Interviewer: The target is acyl carrier protein from Bradyrhizobium: MTDVRQGIVDIIKKVVKSASPVGQDADKSLLAGDLDSLDFASVLMAIEDEFDVSLQDVEIDDINTINKLADHVVRTKKTN

The starting nanobody, numbered sequentially, is: EVQLVESGGGLVQAGGSLRLSCVASGIILSRSINAWYRQPPGNERDWVATIAYGMIEYADSVKGRFTVSRDNAKNTLYLQMNSLEPEDTATYYCWDMRNDIWGQGTLVTVSS

Here is the predicted structure of the unmutated complex.
């Protein structure tokens, strides 16, 4: 989990210029004022590329925090 | 061959409706961020709508009248245009952000 979580944090920092809140609370919604929807979509696309997973059919509420994203990536990789 | 092909444009009276389609080949729309843009005659290409990961956004000028959707099984992006106005007259393009490709465009003309 640590490697996947850290990878997600690194992607967010790379994609978003003002990423100072990233990693401060891994259970905080990323859409609660830190990222607009296009930034969030760009982060998801980069996560798909990094981890070779699909996030298009996943409910946003299931992937809207760093911890939820990491959990989902781990589960999705196991189904491959 | 990677391409996007728009269709469904035509001449329509003000207040009418049209549905545009954008069929993708050689790429998977659901792996990307997709958008509709339009270019009015003699003007720059303007953003209309975006669909990304279950998030949908519209330009203020079309909100409430236009609906974007995507059929992943058919690899097709749609734009439903209702309550059309003469200022909606433009060539409409679909765009795929991941591959940075555009379709050829489909002309919509709204007469008063």
């Amino acid at each position: 989990m640590t490697d996947v979580r850290q990878g997600i944090v690194d992607i967010i920092k790379k994609v978003v210029k003002s990423a100072s809140p990233v990693g401060q609370d891994a259970d905080k919604s990323l859409l609660a004022g830190d990222l607009d929807s296009l930034d969030f979509a760009s982060v998801l696309m980069a996560i798909e590329d990094e981890f070779d997973v699909s996030l298009q059919d996943v409910e946003i509420d299931d992937i809207n925090t760093i911890n939820k994203l990491a959990d989902h990536v781990v589960r999705t990789k196991k189904t491959n | 061959e990677v391409q996007l092909v728009e269709s469904g444009g035509g001449l329509v009276q003000a207040g009418g409706s049209l549905r545009l389609s954008c069929v993708a080949s050689g790429i998977i729309l659901s792996r990307s961020i997709n958008a509709w843009y339009r270019q009015p005659p003699g003007n720059e290409r303007d953003w209309v709508a975006t669909i990304a990961y279950g998030m949908i956004e519209y330009a203020d000028s079309v909100k409430g009248r236009f609906t974007v959707s995507r059929d992943n099984a058919k690899n097709t992006l749609y734009l439903q245009m209702n309550s059309l106005e003469p200022e909606d007259t433009a060539t409409y393009y679909c765009w795929d952000m991941r591959n940075d490709i555009w379709g050829q465009g489909t002309l919509v003309t709204v007469s008063s």

Designer: All structures and binding outcomes here are computed predictions, not measurements.

Interviewer: Round one mutates the binder's serine 32 to tyrosine, tyrosine 53 to phenylalanine and arginine 98 to lysine. Keep or drop?

Designer: Drop it; predicted binding suffers. In the parent, Tyr53 hydrogen-bonds to target Glu48 and Arg98 forms a salt bridge with target Asp49. The variant has no reliable placement, leaving the cause unclear.

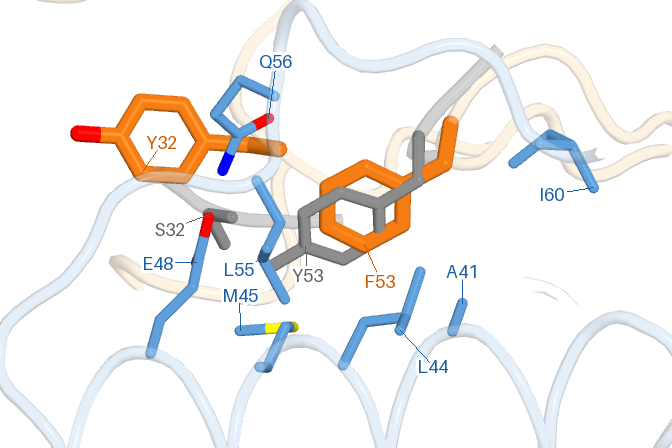
Tyrosine 53 to phenylalanine and serine 32 to tyrosine near target Met45 and Glu48, with old side chains gray, new ones orange and the target blue. Dashes in these pictures mark polar contacts in a single prediction; the text counts only contacts that most of the models share.

Interviewer: Do threonine 50 to valine, tyrosine 53 to phenylalanine and glycine 54 to lysine reduce affinity?

Designer: No, predicted affinity rises, making this the parent. Phe53 gives up the hydrogen bond but still packs against target Ala41, Leu44, Met45, Glu48, Leu55 and Gln56. Unlike glycine, Lys54 reaches the target's loop from Asp57 to Ile60 and pairs with Glu59, plausibly helping. Val50 makes no lasting contact.

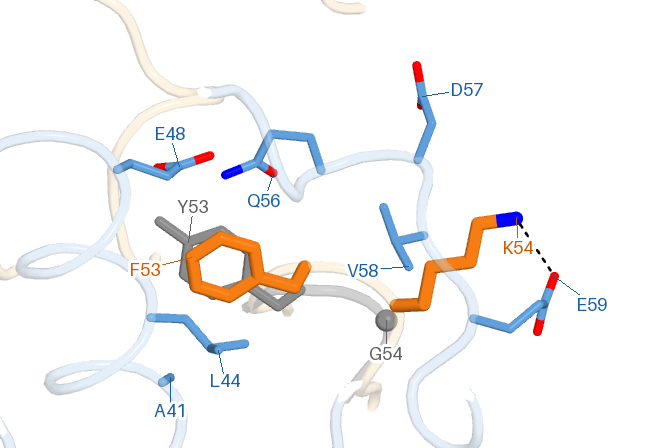
Tyrosine 53 to phenylalanine and glycine 54 to lysine near target Leu44 and Glu59.

Interviewer: Do isoleucine 33 to valine and phenylalanine 53 to arginine strengthen the hold?

Designer: No, modelled binding is much weaker, with no dependable pose. Ile33 and Phe53 both covered target Ala41 and Met45, a greasy surface that probably suits charged arginine poorly.

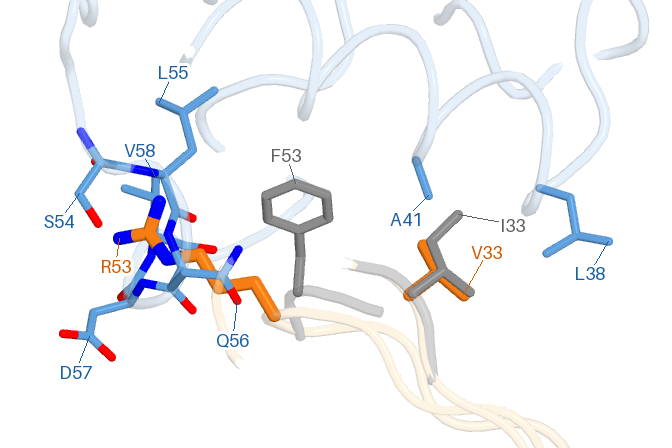
Phenylalanine 53 to arginine and isoleucine 33 to valine, overlaid on the parent's pose near target Ala41 and Gln56.

Interviewer: Would you keep arginine 31 to glutamate with arginine 98 to leucine?

Designer: No; predicted binding suffers and the pose becomes uncertain. Both arginines paired with target Asp49, which neither replacement can do.

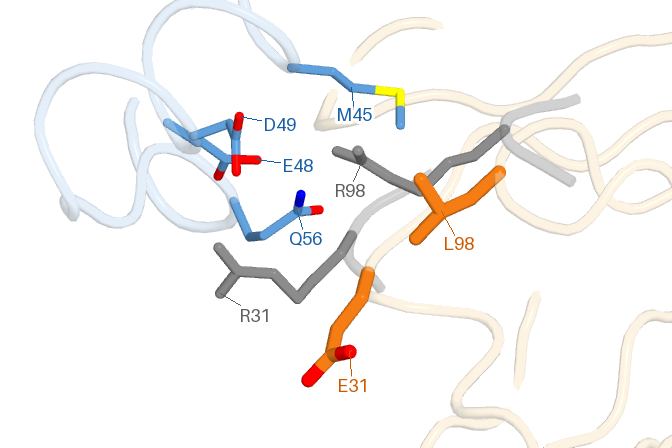
Arginine 31 to glutamate and arginine 98 to leucine near target Asp49.

Interviewer: Do alanine 52 to tyrosine, phenylalanine 53 to tyrosine and lysine 54 to glycine lower affinity?

Designer: Yes, computed affinity falls sharply, and no clear pose emerges. Positions 53 and 54 revert, removing the lysine that paired with target Glu59, while a bulky Tyr52 might crowd target Ala41.

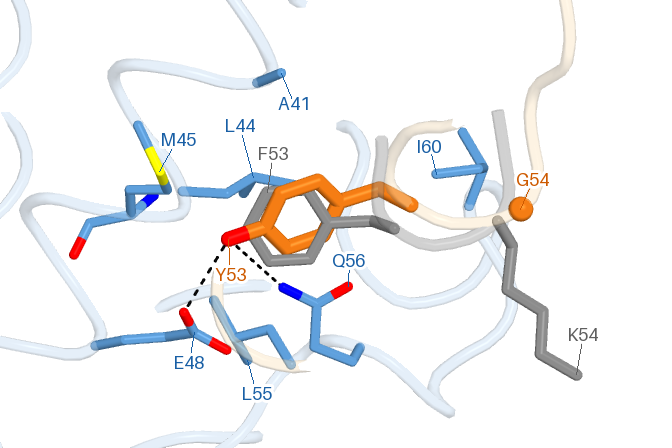
Phenylalanine 53 to tyrosine and lysine 54 to glycine near target Leu44 and Ile60.

Interviewer: Do serine 32 to lysine and isoleucine 33 to leucine tighten binding?

Designer: No, it is predicted to weaken. Lys32 reaches target Glu48, but Leu33 loses target Met45, and binder Ser30 loses its backbone hydrogen bond to target Gln56.

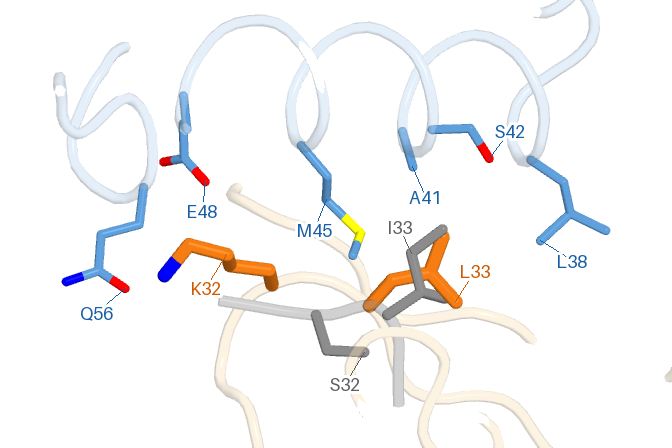
Isoleucine 33 to leucine and serine 32 to lysine near target Met45 and Glu48.

Interviewer: Keep or drop serine 30 to valine with phenylalanine 53 to leucine?

Designer: Drop it; predicted binding suffers badly, without a trustworthy pose. Ser30 sat against target Gln56. Leucine is hydrophobic, but may not fill the space the Phe53 ring occupied.

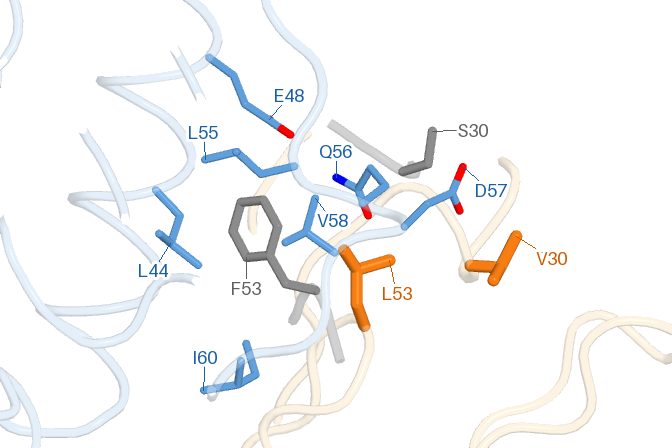
Phenylalanine 53 to leucine and serine 30 to valine near target Leu44 and Gln56.

Interviewer: Do isoleucine 33 to valine and glutamate 57 to aspartate cost affinity?

Designer: No, predicted affinity rises greatly, giving a new parent. Binder Asp57 keeps the hydrogen bond to target Ser37 and now also packs against it. Val33 lets go of target Leu38, which binder Val50 picks up. The shorter side chains may seat the binder more snugly, although Ser30's hydrogen bond and Lys54's contact with target Ile60 disappear.

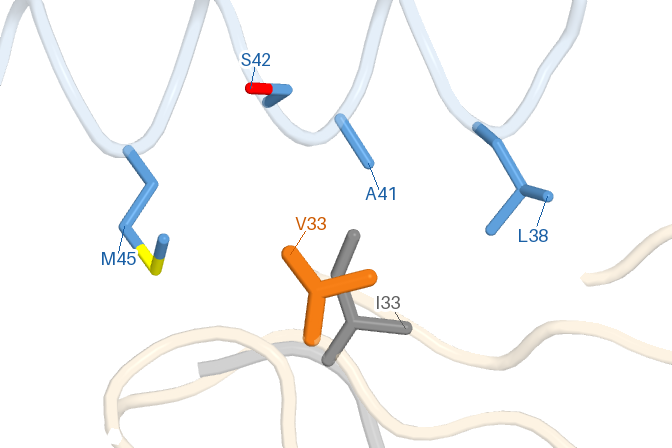
Isoleucine 33 to valine near target Leu38, Ala41 and Met45.

Interviewer: Do arginine 31 to glutamate and aspartate 57 to glutamate strengthen binding?

Designer: No, modelled binding weakens. Position 31 only grazes target Gln56 either way. Glu57 loses the hydrogen bond to target Ser37, though it made one in earlier designs, so length alone may not explain this.

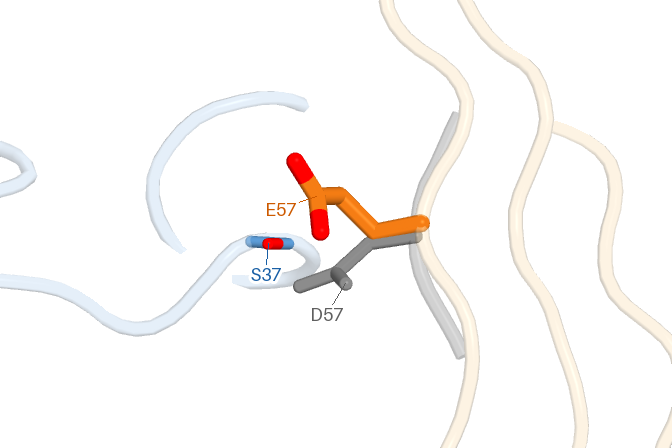
Aspartate 57 to glutamate beside target Ser37.

Interviewer: Would you keep serine 30 to threonine, valine 50 to isoleucine and phenylalanine 53 to glycine?

Designer: No; predicted binding drops steeply. Thr30 and Ile50 keep their predecessors' contacts, but Gly53 merely brushes target Gln56. Losing the ring's packing is the likely cause.

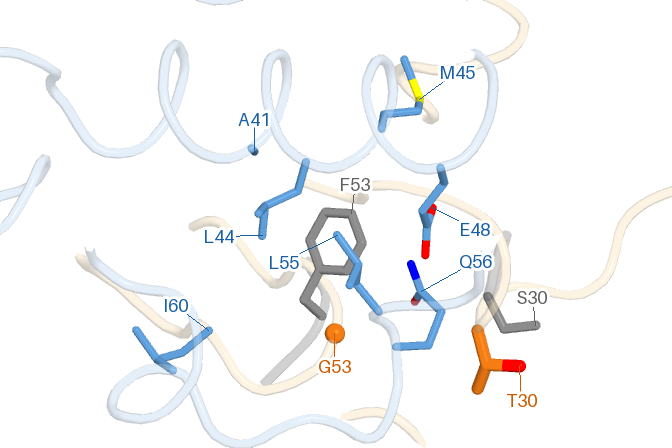
Phenylalanine 53 to glycine and serine 30 to threonine near target Leu44, Met45 and Gln56.

Interviewer: Do aspartate 57 to glutamine and methionine 97 to asparagine reduce affinity?

Designer: Yes, greatly in the prediction, and the pose is unresolved. Met97 lay against target Leu38, Ser42 and Met45, which short, polar asparagine probably covers poorly. The partner of target Ser37 changes too, so blame is uncertain.

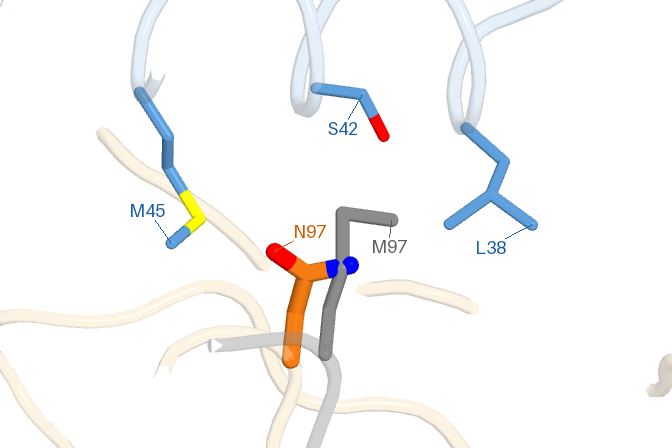
Methionine 97 to asparagine near target Leu38, Ser42 and Met45.

Interviewer: Do serine 30 to aspartate and arginine 31 to lysine improve the hold?

Designer: Yes, predicted binding strengthens, and this becomes the parent. Both old residues only skimmed target Gln56. Asp30 makes no steady contact, but Lys31 packs against Gln56 and adds a backbone hydrogen bond, suggesting a better-seated CDR1 loop.

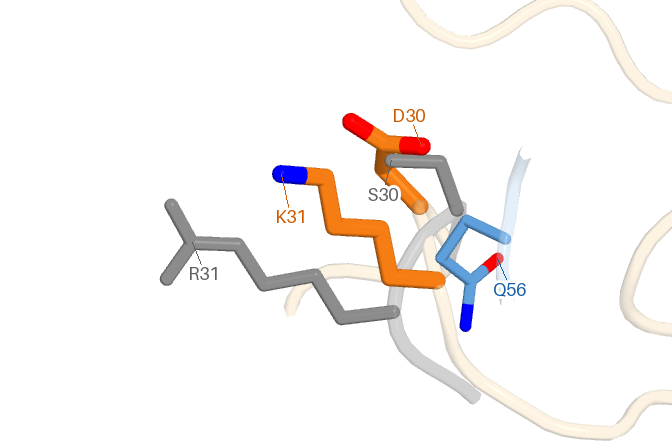
Arginine 31 to lysine and serine 30 to aspartate near target Gln56.

Interviewer: Keep or drop methionine 55 to tryptophan with arginine 98 to tryptophan?

Designer: Drop it; computed binding is far poorer, with no settled pose. Flexible Met55 fitted against target Ser37, Phe40, Ala41 and Ile60, where tryptophan may be too bulky. Trp98 cannot replace the salt bridge to target Asp49.

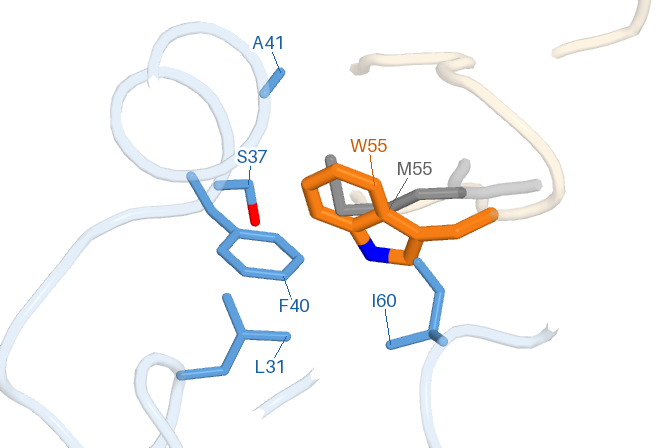
Methionine 55 to tryptophan near target Phe40 and Ile60.

Interviewer: Do phenylalanine 53 to leucine and lysine 54 to arginine lower affinity?

Designer: Yes, expected affinity plunges and the placement is unreliable. Arginine keeps the charge facing target Glu59, so I suspect the missing ring more.

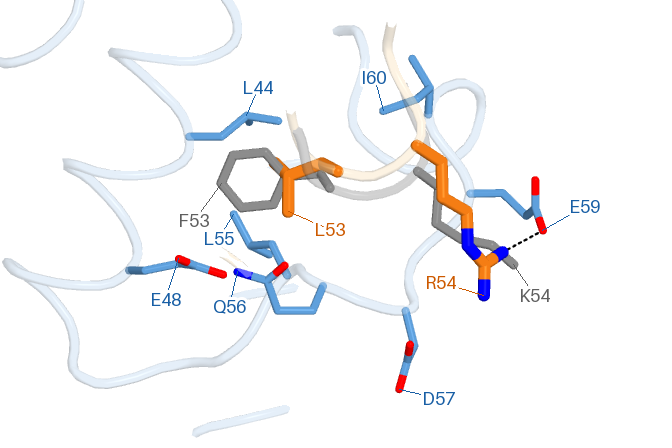
Phenylalanine 53 to leucine and lysine 54 to arginine near target Leu44 and Glu59.

Interviewer: Do serine 32 to glycine and aspartate 100 to asparagine strengthen binding?

Designer: No, predicted binding stays roughly level, so the parent stands. Neither position steadily touches the target, before or after.

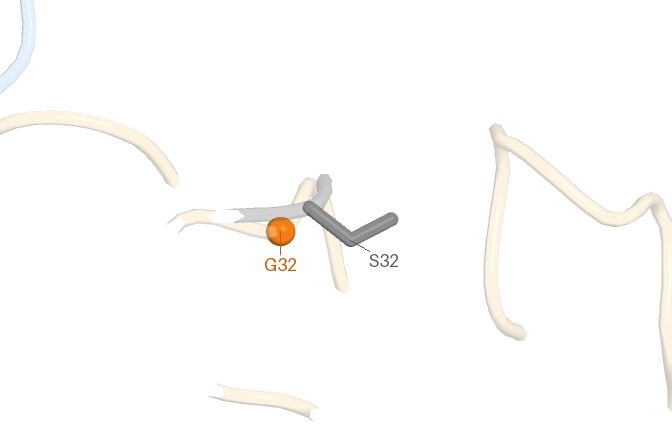
Serine 32 to glycine, with no target residue close enough to draw.

Interviewer: Would you keep phenylalanine 53 to tyrosine with aspartate 57 to histidine?

Designer: No; predicted binding suffers. Tyr53 hydrogen-bonds to target Glu48 and the Met45 backbone but loses Ala41, while binder Lys54 loses target Val58. His57 still bonds to target Ser37 and also touches target Leu31. The added hydrogen bonds may not repay the lost packing.

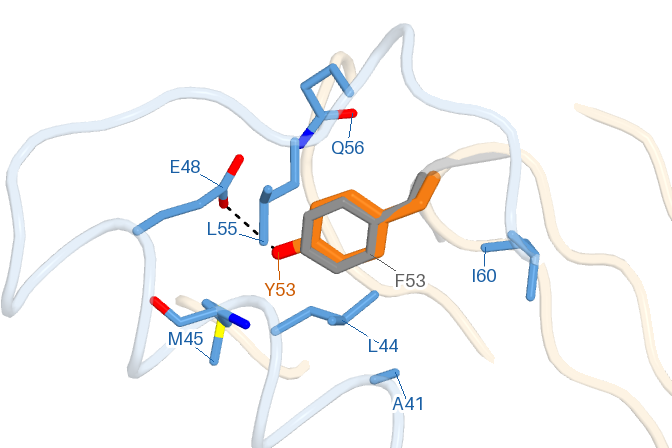
Phenylalanine 53 to tyrosine near target Ala41, Met45 and Glu48.

Interviewer: Which design comes out best?

Designer: The one combining rounds two, eight and twelve, with a confidently modelled interface and far better predicted binding than the start: EVQLVESGGGLVQAGGSLRLSCVASGIILDKSVNAWYRQPPGNERDWVAVIAFKMIDYADSVKGRFTVSRDNAKNTLYLQMNSLEPEDTATYYCWDMRNDIWGQGTLVTVSS

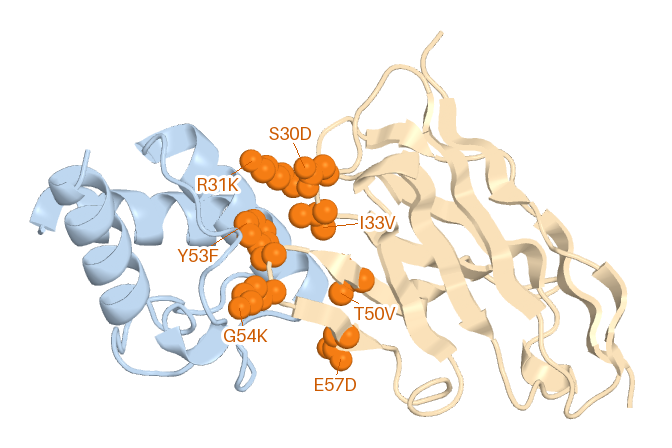
The final complex, with the target pale blue, the binder pale orange and side chains that differ from the start as orange spheres.

Interviewer: What does this target want from a binder?

Designer: The predictions favor an aromatic ring at binder position 53, phenylalanine in the best design, against target Ala41, Leu44 and Met45. Around it they favor modest hydrophobic side chains: Val33, Val50, Met55 and Met97. At the edges, binder Lys54 and Arg98 pair with target Glu59 and Asp49, binder Asp57 bonds to target Ser37, and binder Lys31 meets target Gln56.

They disfavor leucine, glycine or arginine at 53, extra bulk at 55, a polar residue at 97, and removing the positive charge at 31, 54 or 98. Every round combines mutations, so each single-position preference remains an inference.